Biochemist: The target is a bacterial antibiotic biosynthesis monooxygenase.

Its sequence: MLAITVRFHIRSGHGDAFFERVRQQAKDSLDREAACRQFDVCRNPQNPLEVFLYEIYDDEAAFAAHLTMPHFLAFDADVKGWVEGKIVEKWNRA

The starting minibinder: SLEDRLAALPGDIGMIIATNAVRLYLPDEYEELERKGELIMATVARAADKIPDVVDRVIDNYQ

Predicted starting complex, target first:
């Protein structure tokens, strides 16, 4: 399986709105994509403007397909102005 | 070009992105290409040129 980690740094004043919006994205991914196996949303308790996602997909093709989904592109557009930094990493999950 | 950007992605990821985007956003065109046995990079990328903002955003998010 493929693990995707995402670390977001959110603009001041938008942390709560981003957290609510990305929780909806997690639900949409799990509800609409059979190949999305896990989608955890975490928030740094010492800096609520830092959000961490842990996502599991069947493979890299499933992750590529996820990025084409209307729900993902809507999420991406909704949050783009709130995101100051985004780091995406790909891992093989044993 | 959009085709060049898709071809630069590793393995078959460019074909997967373009095919899935055309299937989701241009379903009638996808069905016609599938019916003709023409789901290949050249024809799918040409169809994807009708939705370039979608495909560019997907490529950007993959990289």
């Amino acid at each position: 399986m493929l693990a995707i980690t995402v670390r977001f740094h959110i603009r001041s004043g938008h942390g709560d709105a981003f957290f609510e919006r990305v929780r909806q994205q997690a639900k949409d991914s799990l509800d609409r994509e059979a190949a999305c196996r896990q989608f955890d949303v975490c928030r740094n308790p010492q800096n609520p403007l830092e959000v961490f996602l842990y996502e599991i997909y069947d493979d890299e093709a499933a992750f590529a397909a996820h990025l084409t989904m209307p729900h993902f592109l809507a999420f991406d557009a909704d949050v783009k102005g709130w995101v100051e930094g985004k780091i995406v990493e790909k891992w093989n999950r044993a | 070009s959009l085709e060049d950007r898709l071809a630069a992605l590793p393995g078959d990821i460019g074909m997967i992105i373009a095919t899935n985007a055309v299937r989701l956003y241009l379903p009638d065109e996808y069905e016609e290409l599938e019916r003709k046995g023409e789901l290949i990079m050249a024809t799918v990328a040409r169809a994807a040129d009708k939705i370039p903002d979608v495909v560019d955003r997907v490529i950007d998010n993959y990289q």

Structural biologist: Every gain, loss or lack of change discussed here, like every structure, is computed rather than measured.

Biochemist: What happens when the binder takes V54E and V58Y together?

Structural biologist: Predicted affinity falls steeply. In the starting design's helix 5, V58 nestles against the target's L67, T68 and L73, while V54 grazes L73. The mutant has no reliable placement. Extra bulk and charge may suit this largely nonpolar patch poorly, but the pair doesn't separate their effects.

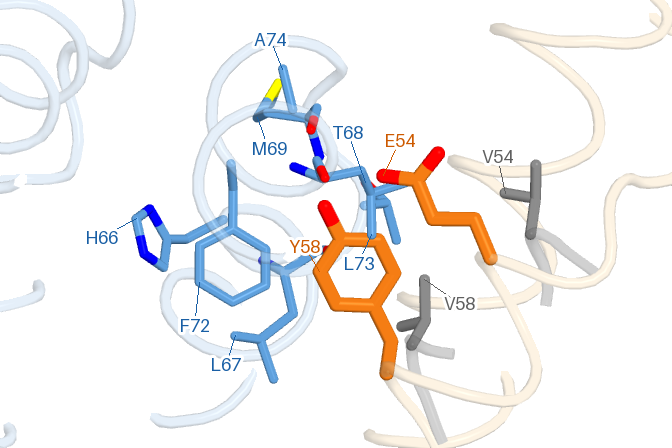
V58Y and V54E overlaid on the earlier pose near target L67, T68 and L73, with old side chains gray, new ones orange and target residues blue. In every panel, a dashed line is a polar contact in that particular model; the text goes by what most predictions agree on, which may be fewer bonds.

Biochemist: What about N61V on the starting design?

Structural biologist: That mutant is predicted to bind worse. In helix 5, N61 rests against target L67 and F72 and hydrogen-bonds to D76 and K86. Valine keeps the nonpolar contacts, but its side chain cannot make those bonds, which probably explains the loss.

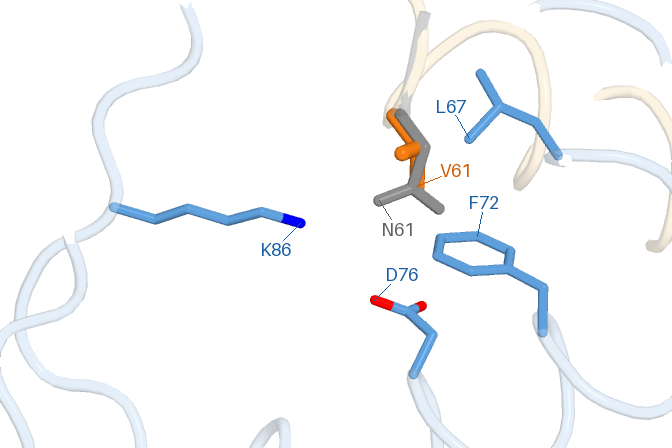
N61V beside target L67, F72, D76 and K86.

Biochemist: And D49E, in helix 4?

Structural biologist: Predicted affinity rises, making this the best design so far. Neither aspartate nor the longer glutamate has a lasting contact with the target, so the contacts don't explain the gain.

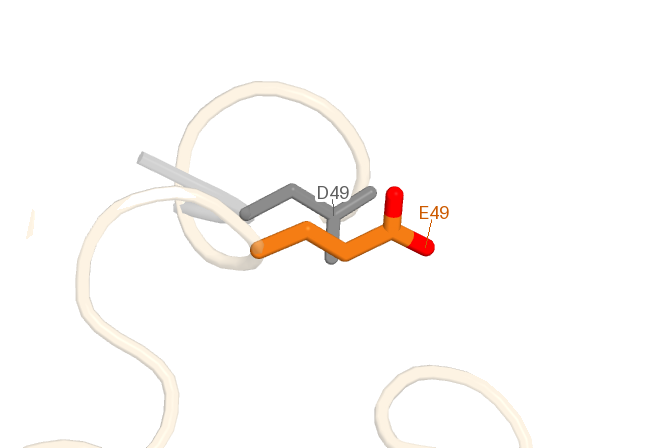
D49E, with no target residue near enough to draw.

Biochemist: Keeping D49E, what does D56N do?

Structural biologist: It is predicted to destabilize the complex greatly. This helix 5 position has no consistent target contact before or after. The negative charge might matter within the binder, but that is a guess.

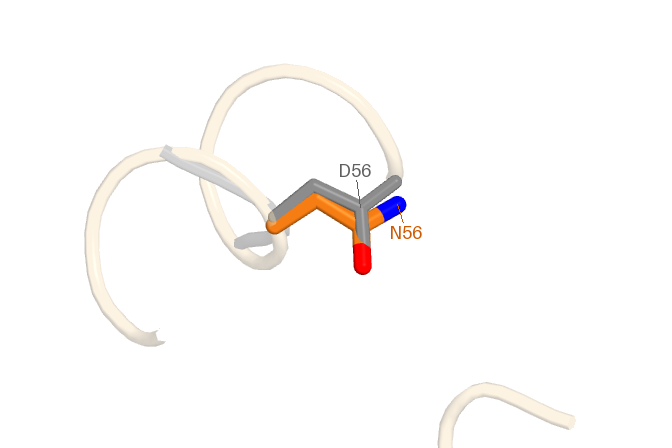
D56N, with no target residue within drawing range.

Biochemist: How does Y62I fare?

Structural biologist: It is predicted to bind far worse. Y62, in helix 5, lies against target E60, F63, L67 and K90, hydrogen-bonds to E60, and bonds to K90 through its own backbone. The mutant cannot be placed with confidence, plausibly because isoleucine lacks both the broad ring and the hydroxyl.

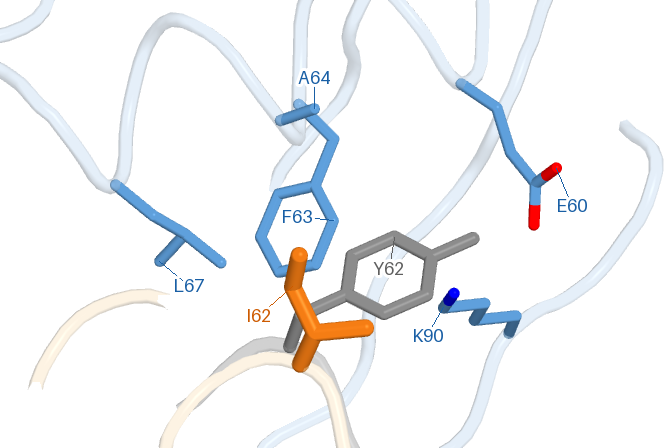
Y62I among target E60, F63, A64, L67 and K90.

Biochemist: What about R57V in the same helix?

Structural biologist: Predicted affinity falls. R57 forms a salt bridge with target D76, leans on L73 and hydrogen-bonds to its backbone. Valine retains only the nonpolar contact, so the polar links are the likely loss. Binder V58 also parts from target L73, and binder Y62 loses its packing against target E60.

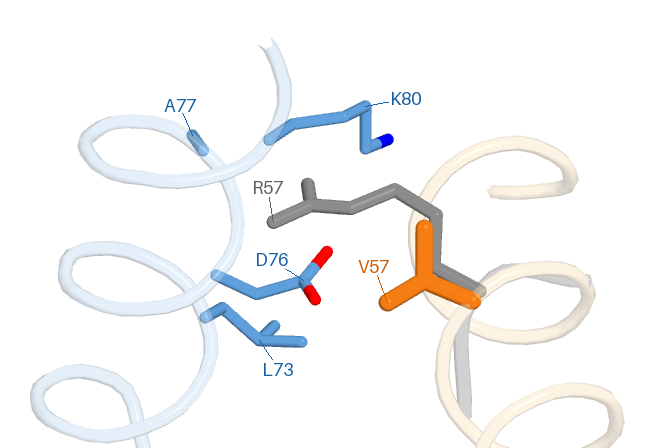
R57V near target L73, D76, A77 and K80.

Biochemist: What does V58Y do by itself?

Structural biologist: It is predicted to bind far worse, so this swap is damaging even without V54E. No dependable bound arrangement emerges. The space valine fills against target L67, T68 and L73 is probably too tight for tyrosine.

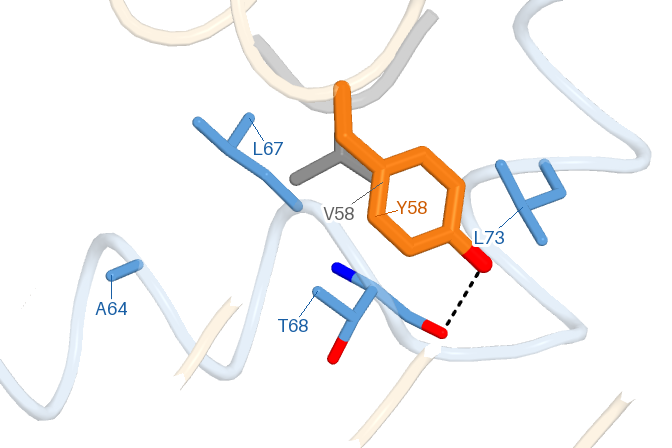
V58Y beside target A64, L67, T68 and L73.

Biochemist: And I13L, over in helix 2?

Structural biologist: The swap is predicted to destabilize the complex. I13 touches target E60 and A64, whereas leucine keeps only E60, although binder I17 picks up A64. Leucine and isoleucine are the same size, so the branching appears to matter.

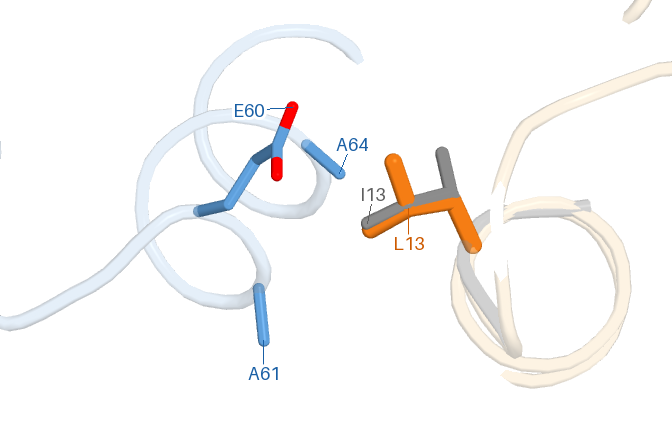
I13L facing target E60, A61 and A64.

Biochemist: What comes of A7K, in helix 1?

Structural biologist: This mutant is predicted to bind better, and A7K joins D49E in the best design so far. Neither alanine nor lysine engages the target steadily. Target L73 trades its contact with binder V58 for one with V54, but that offers no clear explanation.

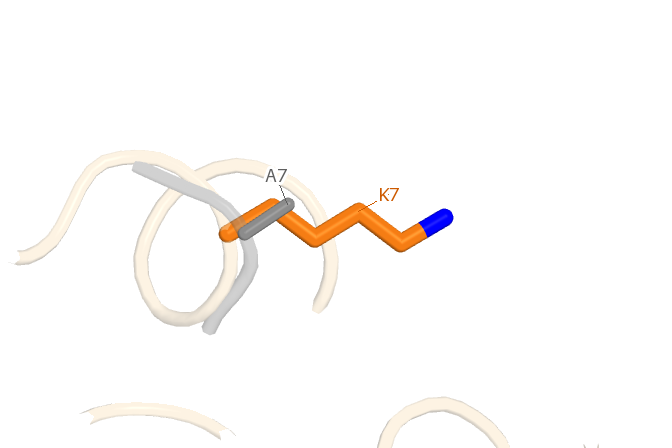
A7K, with no target residue close enough to show.

Biochemist: With those two carried forward, what about I13G?

Structural biologist: Predicted affinity falls sharply. Glycine gives up isoleucine's contacts with target E60 and A64. Binder I16 and Y62 now reach A64, but Y62 stops resting on target K90. The missing side chain probably leaves a gap, and glycine may also loosen helix 2.

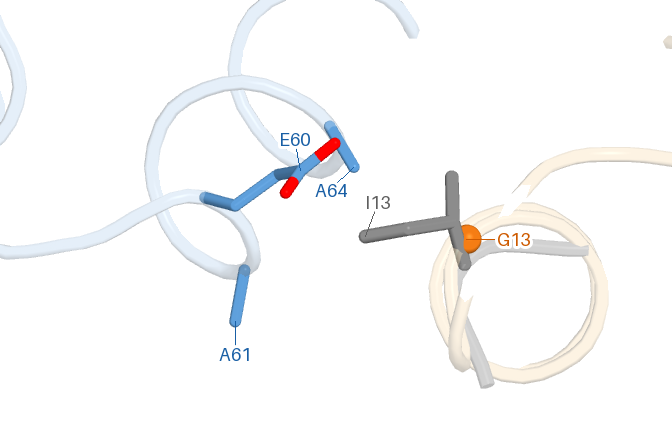
I13G opposite target E60, A61 and A64.

Biochemist: And I16N, a turn along that helix?

Structural biologist: It is predicted to bind much worse. I16 sits against target A61, which asparagine only brushes. Binder I13 also loses target A64, and binder V54 loses target L73. A polar amide is presumably a poor partner for alanine's methyl group.

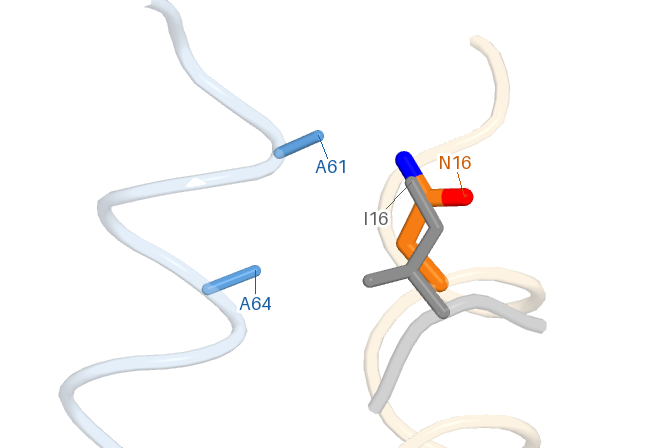
I16N near target A61 and A64.

Biochemist: What does A21G do?

Structural biologist: It is predicted to destabilize the complex severely. A21 only skims target T68, yet the mutant has no trustworthy placement. So slight a contact hardly explains that, and glycine's flexibility may instead weaken helix 2.

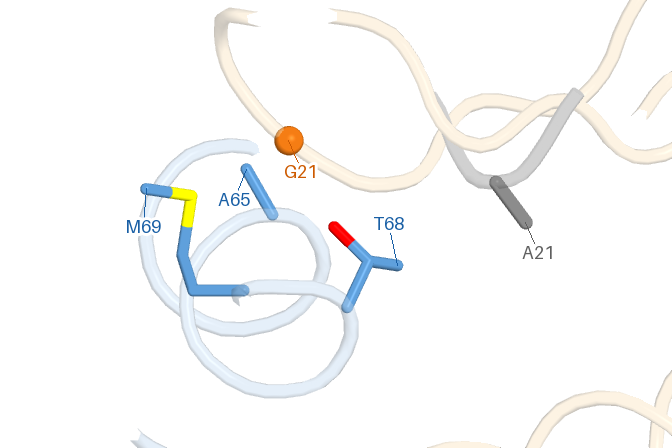
A21G overlaid on the earlier pose, near target A65, T68 and M69.

Biochemist: How about N20R with Q63F?

Structural biologist: Together they are predicted to bind far worse. In helix 2, N20 contacts target T68, while arginine lies against A65 instead. Position 63, in the binder's tail, just grazes target V88 either way. Binder I17 gains target A64, but binder L24, Y25 and V54 lose target M69, P70 and L73 respectively, and binder R57 comes near the like charge of target K80. That suggests a disturbed fit, though neither swap can be singled out.

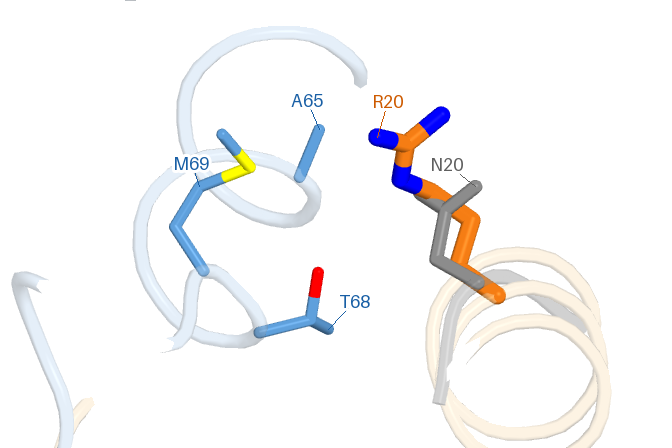
N20R beside target A65, T68 and M69.

Biochemist: What happens with Y62L?

Structural biologist: Predicted affinity falls a long way. Leucine keeps target L67 but loses E60, F63 and K90, hydrogen bonds included, and binder N20 comes off target T68. Taken with Y62I, this suggests that hydrophobicity alone cannot replace tyrosine's reach and hydrogen bonding.

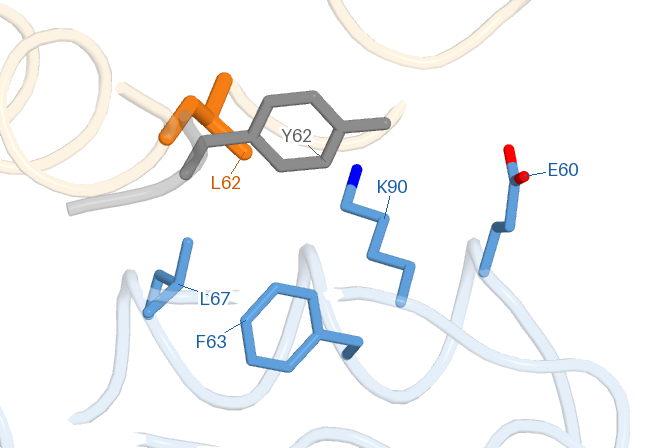
Y62L among target E60, F63, L67 and K90.

Biochemist: And Y25H?

Structural biologist: That mutant is predicted to bind much worse. From helix 2, Y25 hydrogen-bonds to the backbone of target T68 and lies against P70 and L73. With histidine, the binder's placement becomes uncertain. The smaller, more polar ring probably covers this patch less well.

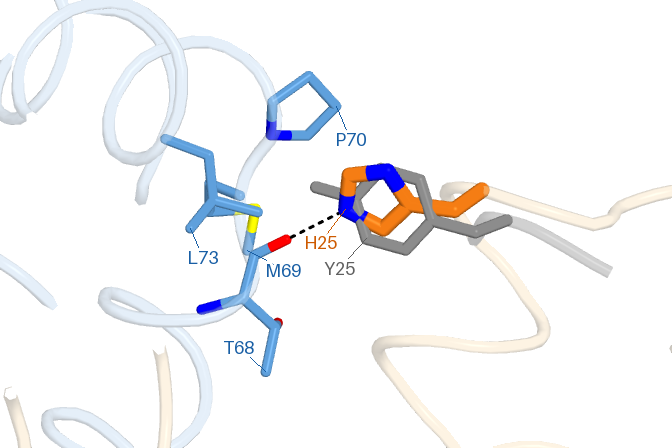
Y25H near target T68, M69, P70 and L73.

Biochemist: What about combining I13Y and Y62E?

Structural biologist: The pair is predicted to destabilize the complex strongly. Y13 preserves the contacts with target E60 and A64. E62 keeps target L67 and forms a salt bridge with K90, but loses F63, E60 and the tyrosine's hydrogen bonds. Binder I16 gains target A64, while binder N61 loses target L67. Harm from removing Y62 would fit the other swaps there, but I13Y may contribute too.

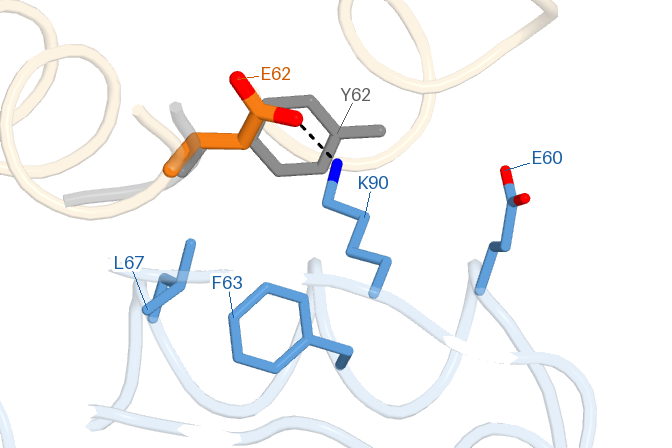
Y62E among target E60, F63, L67 and K90.

Biochemist: How does I17W turn out?

Structural biologist: Predicted affinity falls heavily. I17, in helix 2, lightly touches target A64 and T68, and the mutant yields no convincing bound arrangement. There is probably too little room against the target's helix for tryptophan.

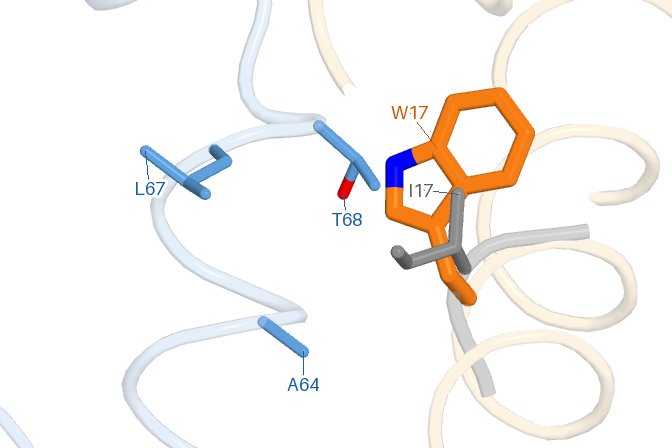
I17W overlaid on the earlier pose, near target A64, L67 and T68.

Biochemist: And A21L together with P52K?

Structural biologist: This mutant is predicted to bind better, and both swaps are kept. Leucine settles against target T68, which alanine only skimmed, while position 52 has no lasting target contact either way. Binder I17 gains target T68, and binder Y62 gains target A64. Binder L24 shifts from target T68 and M69 to P70, and binder Y25 loses its bond to the T68 backbone. Leucine may fill spare room, and replacing proline may steady helix 5, but neither swap can take the credit alone.

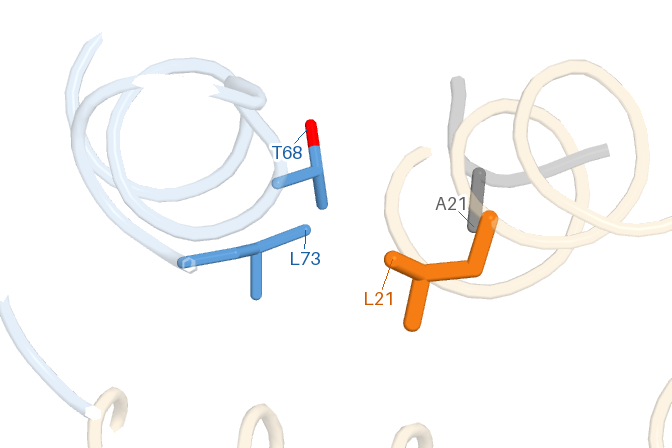
A21L beside target T68 and L73.

Biochemist: Which design is best overall?

Structural biologist: The one carrying A7K, A21L, D49E and P52K. It is predicted to bind far better than the start, with a confidently modelled interface.

Its sequence: SLEDRLKALPGDIGMIIATNLVRLYLPDEYEELERKGELIMATVARAAEKIKDVVDRVIDNYQ

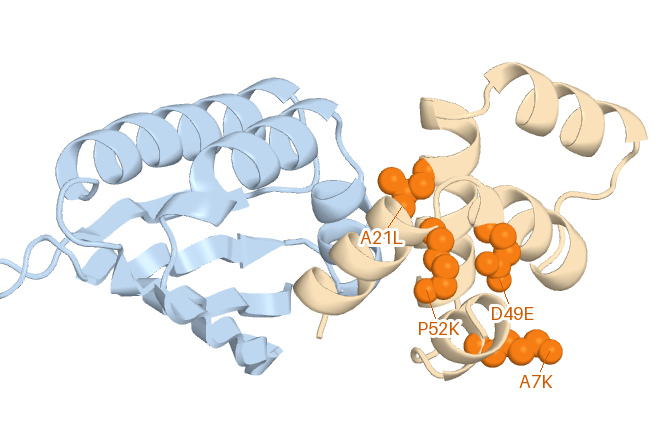
The final complex, with the target pale blue, the binder pale orange and side chains that differ from the start as orange spheres.

Biochemist: So what does this target want from a binder?

Structural biologist: The predictions favor closely fitted side chains from binder helices 2 and 5 along the target's helical surface. Isoleucines at 13 and 16 cover target A64 and A61. Binder I17, N20 and L21 surround target T68, binder L24 and Y25 meet target P70 and L73, and a compact valine at 58 fits against target L67.

Around that largely nonpolar core, they favor specific polar partners: arginine at 57 for target D76, asparagine at 61 for target D76 and K86, and tyrosine at 62, which bonds to target E60 while covering F63, L67 and K90. Away from the interface, they prefer K7, E49 and D56 in the binder, for reasons the contacts don't reveal.

They disfavor large aromatics at 17 and 58, glycine at 13 or 21, leucine at 13, asparagine at 16, histidine at 25, valine at 57 or 61, and aliphatic replacements for Y62.